Substitutions in a minibinder against a Photobacterium kishitanii protein

The starting design was an 82-residue minibinder that could not be placed with confidence on its target, a DapH/DapD/GlmU-related protein from Photobacterium kishitanii. All structures and binding effects described here were predicted by computation, not measured.

Target sequence: MLPAFPSGSTKLTCVAIKDGDFGQITIGKNSTLQGTSICSYKLVDIGDRVIFGPNVVIMDCSGHAIEKRGTSVELERLKIEPVHIGDDVWIGYGVIILPGVSIGSKSVIGAGSVVTKDIPKGVLAAGNPCVVKRLI

Starting design: QVLVFNLPPEGEVTFNGIRTTWRPIRDPDDPSRILIQVRIVNDDPDDPNYGDEEVVLLPDDDDGVTEDTVELPDGTIFRLRR

This is the structural model for those sequences.
């Protein structure tokens, strides 16, 4: 059981880039947020009964392209990749979830992990980069 | 639980079956004014109030109103900030 930690306010940000396109955030029933920061350019989709430890960060875009930084072309080359988190997932304190990641249902992500790739359902994963440690 | 949104000109958040969408509109009574239309819809097909809709119009200014609040039917409070 993780101890309760002080946290700031949860902050949900939707970004509109052009032509009325804007980010969407969907959070399922009975999910608990604690100082969680979510930035969505397209879609961050979080299932039911997800428990976030404090200070988790989720983004579906880094906000800059690796190529052509600082140019008008940068906006056209942004890599926006939706994030999906399944039901009954437990995300530990200070976890960072990067664009394009899907976390399968019933998985546990260890505190301080940086999730750069998909995590299958029903596993414990941890680390930077976050890797599967065992089935649970 | 209280959630604080940064309000860009447009956006949509669904939380606990409630879909909240906001966008700028021209004030129908004063075409020179812009308002932020916040549309709140019960989007939970298992809820007896499924499809219920509320529309709230907020001023589009930054002159000292630090937050507006919208209370959802389940008691969740959104704080809307620019």
């Amino acid at each position: 059981m993780l101890p309760a930690f002080p946290s700031g306010s949860t902050k949900l940000t939707c970004v509109a880039i052009k032509d009325g396109d804007f980010g969407q955030i969907t959070i399922g029933k009975n999910s608990t947020l604690q100082g969680t920061s979510i930035c969505s350019y397209k879609l961050v989709d979080i299932g039911d009964r997800v428990i976030f430890g404090p200070n988790v960060v989720i983004m579906d875009c880094s906000g800059h392209a690796i190529e052509k930084r600082g140019t008008s072309v940068e906006l056209e080359r942004l890599k926006i990749e939706p994030v999906h988190i399944g039901d009954d997932v437990w995300i530990g304190y200070g976890v960072i979830i990067l664009p394009g990641v899907s976390i399968g249902s019933k998985s546990v992500i260890g505190a301080g992990s940086v999730v750069t790739k998909d995590i299958p359902k029903g596993v414990l994963a941890a680390g930077n980069p976050c890797v599967v440690k065992r089935l649970i | 639980q209280v959630l604080v949104f940064n309000l860009p000109p447009e956006g949509e958040v669904t939380f606990n079956g409630i879909r909240t969408t906001w966008r700028p509109i021209r004030d129908p009574d004063d075409p020179s004014r812009i308002l932020i239309q916040v549309r709140i819809v019960n989007d939970d097909p298992d809820d007896p109030n499924y499809g219920d809709e509320e529309v709230v119009l907020l001023p589009d200014d930054d002159d000292g109103v630090t937050e507006d609040t919208v209370e959802l039917p389940d008691g969740t409070i959104f704080r809307l900030r620019r």

Each mutant was made from the running best, initially the starting design, and compared with it. Residues belong to the binder unless marked as the target's.

1. F15I, in the second strand, was inferior by the score. It exchanged an aromatic ring for a smaller, branched side chain. Neither version had a reliable position on the target, so contacts could not explain the result.

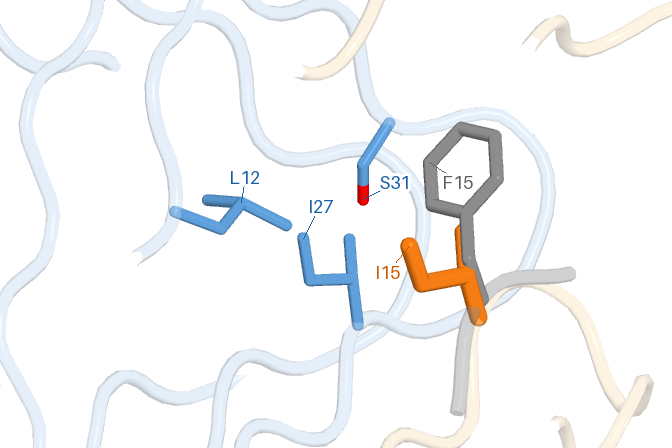
F15I, with the old side chain in gray, the new one in orange and target residues L12, I27 and S31 in blue. Here and below, any dashes link polar atoms that lie close in one sampled model; some don't hold up in repeat predictions, and the text doesn't count them.

2. L3H, in the first strand, also scored as inferior to the starting design. A polar ring replaced an aliphatic side chain, and the binder's placement remained too uncertain to interpret.

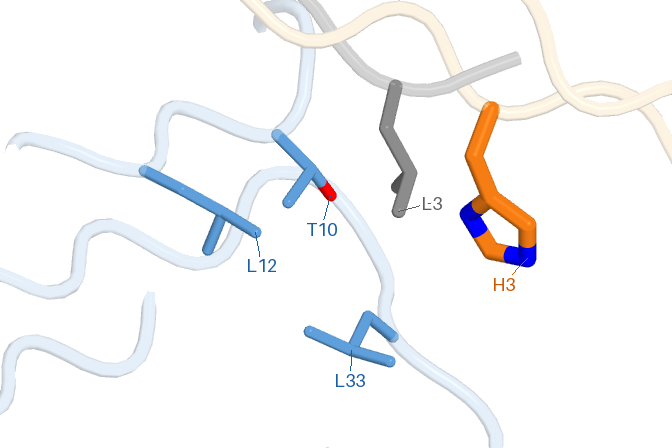
L3H with target residues T10, L12 and L33.

3. E12I, in the second strand, was superior by the score and became the running best. The binder now adopted a defined pose, in which I12 lay against target F22 and Q24 and formed a backbone hydrogen bond with target I25. Isoleucine favors strand geometry and offers a nonpolar surface, which probably suited the target's aromatic ring better than a charged glutamate did.

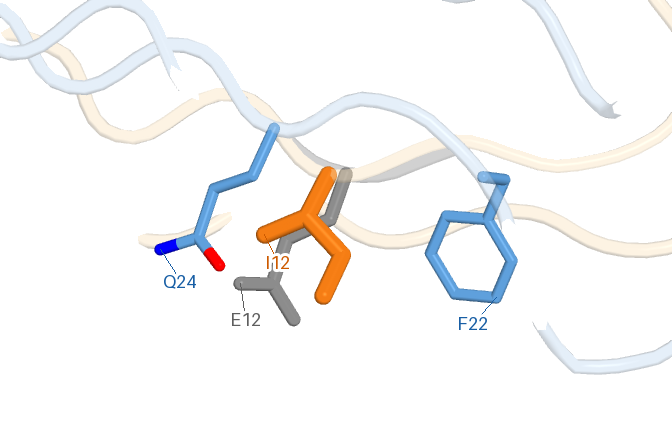
E12I with target residues F22 and Q24.

4. The loop substitution N16L gave a far inferior score. N16 had hydrogen bonded to target I27, backbone to backbone, whereas the mutant could no longer be placed reliably. Leucine has the same backbone groups, so that contact alone did not explain the loss. Asparagine may have supported a turn conformation that leucine adopts less readily.

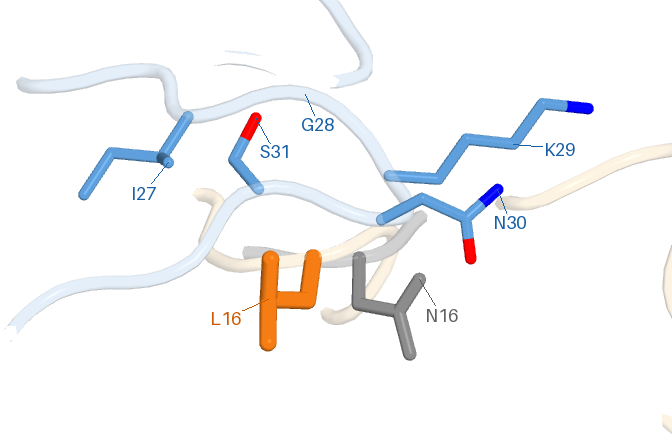
N16L with target residues I27 through S31.

5. I12Y was inferior to the running best by the score. Isoleucine's fit against target F22 and Q24 gave way to an uncertain pose. A large aromatic ring with a hydroxyl group was perhaps the wrong shape for a site that had accepted a compact aliphatic group.

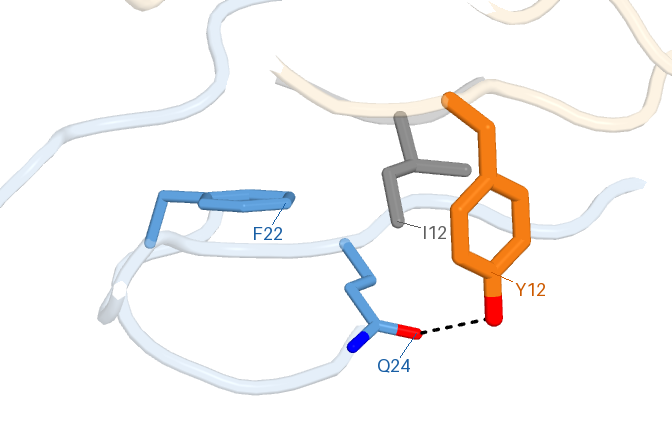
I12Y with target residues F22 and Q24.

6. E10Q, in the loop before the second strand, proved superior by the score and was carried forward. E10 had rested on target F22 with its negative charge near that of target D19. Glutamine, similar in size but neutral, kept the contact with target F22 and presumably relieved the repulsion. The gain came even though N6 lost its packing against target K11.

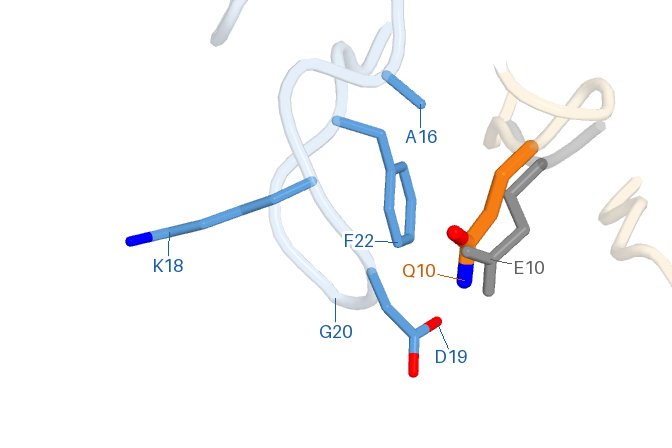
E10Q with target residues including K18, D19 and F22.

7. F5N/P8I left the score essentially unchanged and was not kept. In the first strand, F5 had made no consistent target contact, while N5 formed hydrogen bonds through its backbone to target L12 and T13. In the following loop, I8 sat against target A16, which proline had only grazed. V13 lost its contact with target I25, possibly offsetting these gains.

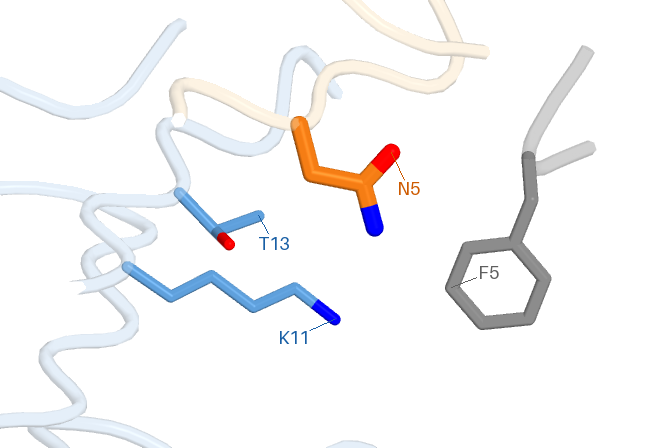
F5N with target residues K11 and T13, the old binder overlaid on the new pose.

8. With I12H, the design was far inferior by the score. Histidine kept the backbone hydrogen bond to target I25 and the contact with target Q24, but no longer lay against target F22. Together with the glutamate and tyrosine results, this suggested that position 12 needed an aliphatic side chain against that ring as well as backbone pairing.

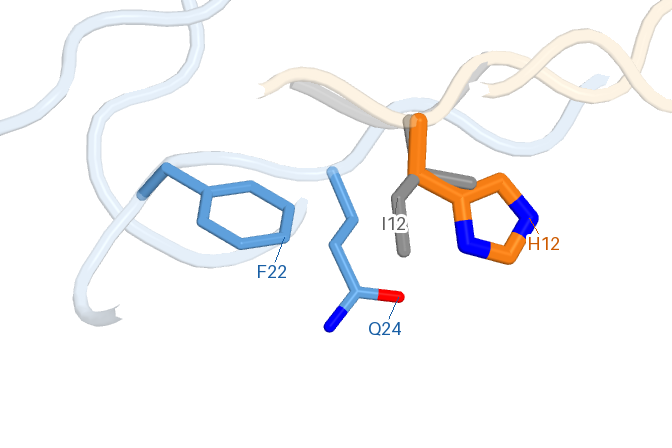
I12H with target residues F22 and Q24.

9. P8L/T20V was far superior by the score, and both substitutions entered the running best. Loop residue 8 went from brushing target A16 to packing against target T13, and N6 gained a backbone hydrogen bond with target L12. Residue 20, in the third strand, had no persistent target contact before or after. Removing proline may have let the first strand pair further along the target, and valine may have steadied the binder's sheet, but neither substitution was tested alone.

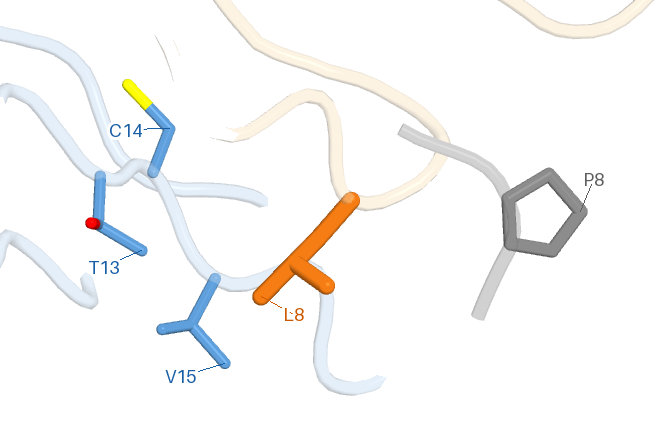
P8L with target residues T13, C14 and V15, the old binder overlaid on the new pose.

10. V4I, in the first strand, scored about level with the running best and was not retained. Both residues made backbone hydrogen bonds with target T10 and L12 and leaned on target K11. Isoleucine also reached target S9, and L3 gained a contact with target L33, but the extra packing brought no clear benefit. The main chain seemed to matter more here than the choice between two similar side chains.

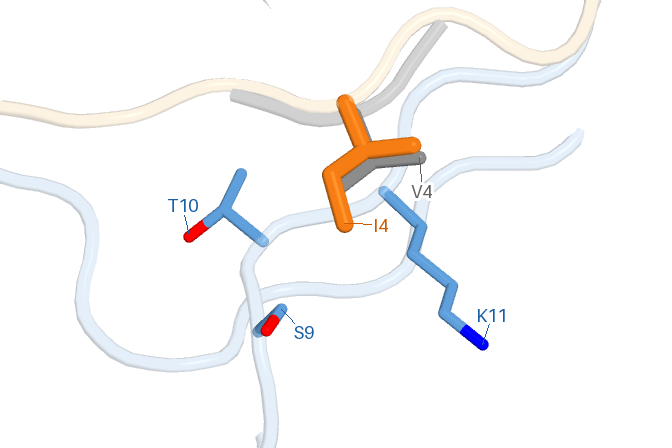
V4I with target residues S9, T10 and K11.

11. T14I, in the second strand, made no appreciable difference to the score, and threonine stayed. The backbone hydrogen bonds to target I25 and I27 persisted, as did the contact with target T26. Both side chains are beta-branched and suit a strand, and the threonine hydroxyl appeared dispensable in this setting.

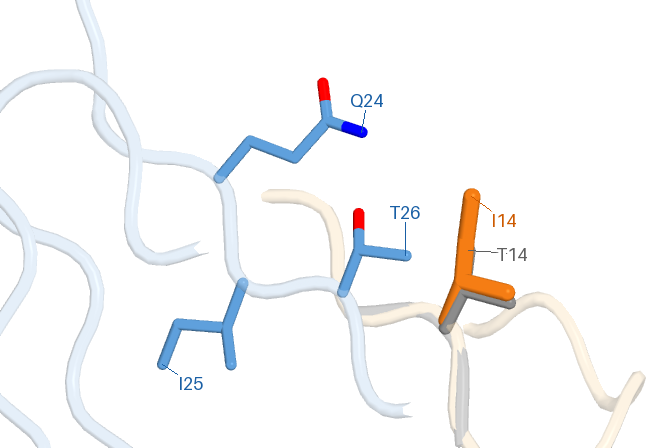
T14I with target residues Q24, I25 and T26.

12. T14I/W22F was far inferior by the score. I14 again preserved threonine's contacts with target I25, T26 and I27. In the third strand, W22 had rested against target C14, whereas the smaller F22 made no lasting contact with the target. Since T14I alone had been neutral, the loss pointed to W22F or to the combination.

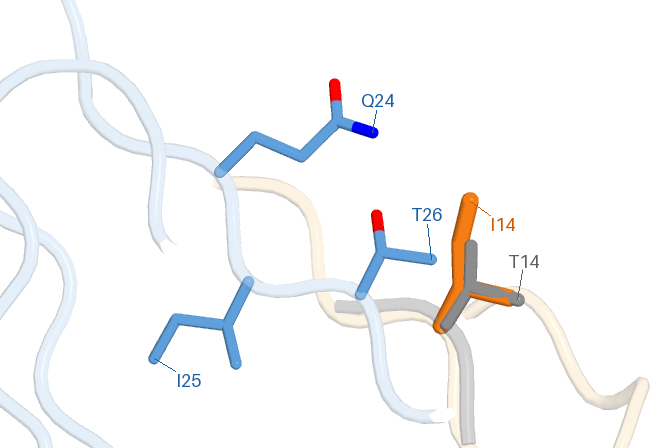
T14I from the double mutant, with target residues Q24, I25 and T26.

13. W22F alone was inferior by the score, though less severely than the pair. The contact with target C14 again disappeared, along with a hydrogen bond from N6 to target T13 and the packing of V13 against target I25. New contacts from L7, L8 and Q10 to target T13, A16 and D19, respectively, did not compensate. Tryptophan's larger ring was probably needed to reach the target. The contacts left unexplained why adding T14I had deepened the loss.

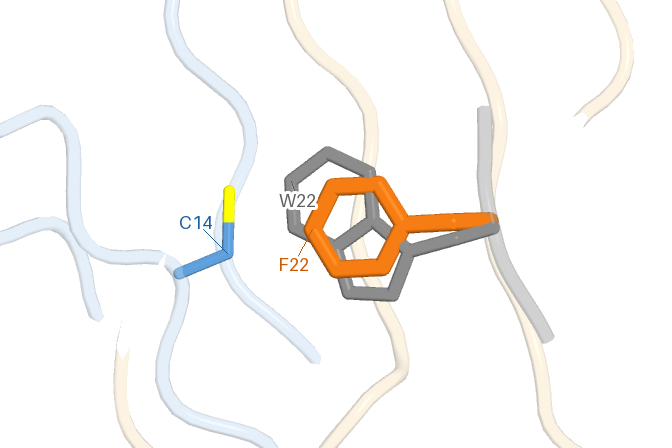
W22F with target residue C14.

14. L3Q/F5M, both in the first strand, yielded an inferior score. In the running best, L3 and F5 both lay against target L12. Q3 instead contacted and hydrogen bonded to target T10, and M5 only skimmed target L12. F78 gained a contact with that leucine, while Q1 lost its hydrogen bond to target L33. The new polar contacts apparently did not replace the original hydrophobic cover, although the two substitutions could not be judged separately.

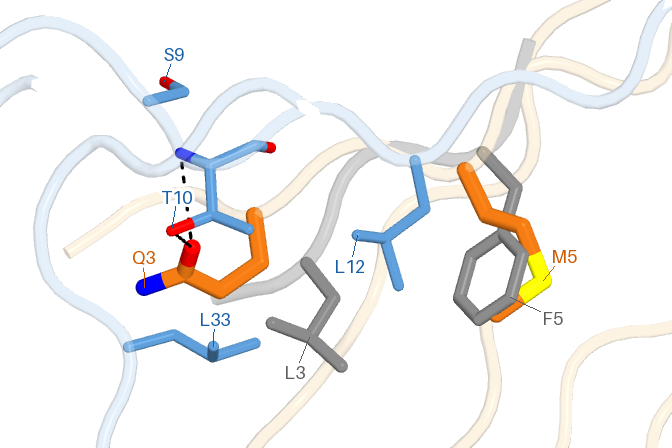
L3Q/F5M with target residues S9, T10, L12 and L33.

15. By the score, L3F/I12V was inferior to the running best. F3 lay against target T10, whereas leucine had met target L12. V12 kept isoleucine's contacts with target F22, Q24 and I25, and L8 gained a backbone hydrogen bond with target A16. Either the reduced cover of target L12 or valine's smaller surface could have been responsible.

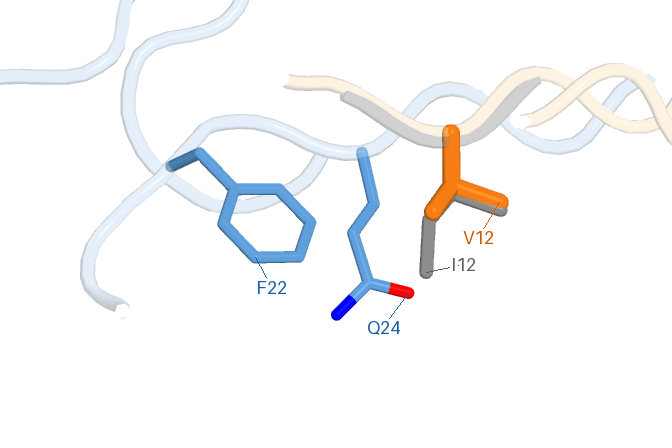
I12V with target residues F22 and Q24.

16. N6D, in the first strand, was comparable to the running best by the score and was not adopted. Aspartate preserved the backbone pairing with target L12 and the hydrogen bond and packing with target T13. It added packing and a salt bridge with target K11. The cost of drawing charged groups away from water may have cancelled their attraction.

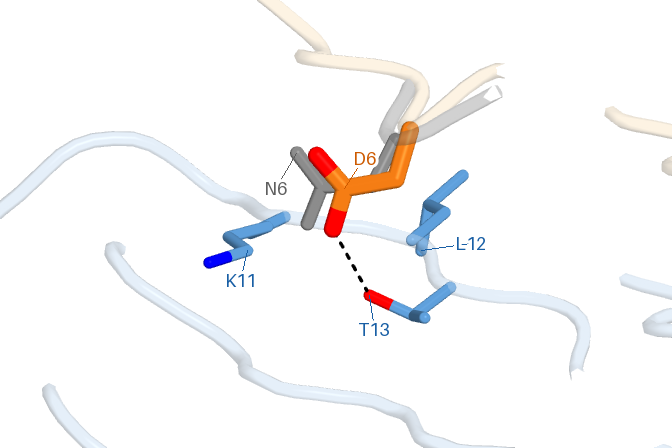
N6D with target residues K11, L12 and T13.

The overall best was mutant 9, which carried P8L/Q10/I12/V20 through the accumulated substitutions E12I, E10Q and P8L/T20V. It was far superior to the starting design by the score, and its interface was predicted with confidence.

Final design: QVLVFNLLPQGIVTFNGIRVTWRPIRDPDDPSRILIQVRIVNDDPDDPNYGDEEVVLLPDDDDGVTEDTVELPDGTIFRLRR

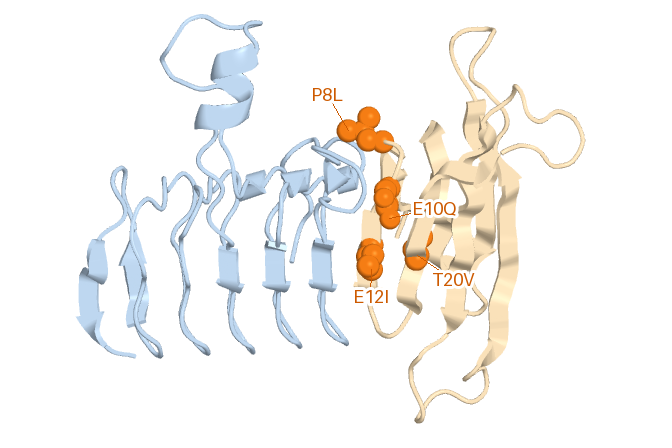
The final complex, with the target in pale blue, the binder in pale orange and the side chains that differ from the start as orange spheres.

The predictions favored a binder that paired its strands with two stretches of target backbone: V4 and N6 along target T10 to L12, and I12, T14 and the adjoining loop residue N16 along target I25 to I27. Similarly shaped side chains were tolerated individually at positions 4, 6 and 14, though neither added packing nor a new salt bridge brought a gain there.

Around this pairing, the predictions favored nonpolar side chains of suitable size. These were isoleucine at 12 against target F22 and Q24, tryptophan at 22 against target C14, and L3 and F5 together over target L12. Neutral glutamine was preferred at 10, near target D19. Leucine at 8, against target T13, was favored jointly with valine at 20. The modelled interface also included V13 against target I25, F15 against target I27 and L33, a hydrogen bond from Q1 to target L33, and salt bridges from D44 and D46 to target K29, none of which was tested by substitution in the defined pose.

The predictions disfavored a negative charge at 10, a charged or aromatic side chain at 12, leucine in place of asparagine at 16, a smaller ring at 22, and the paired substitutions that drew residue 3 away from target L12.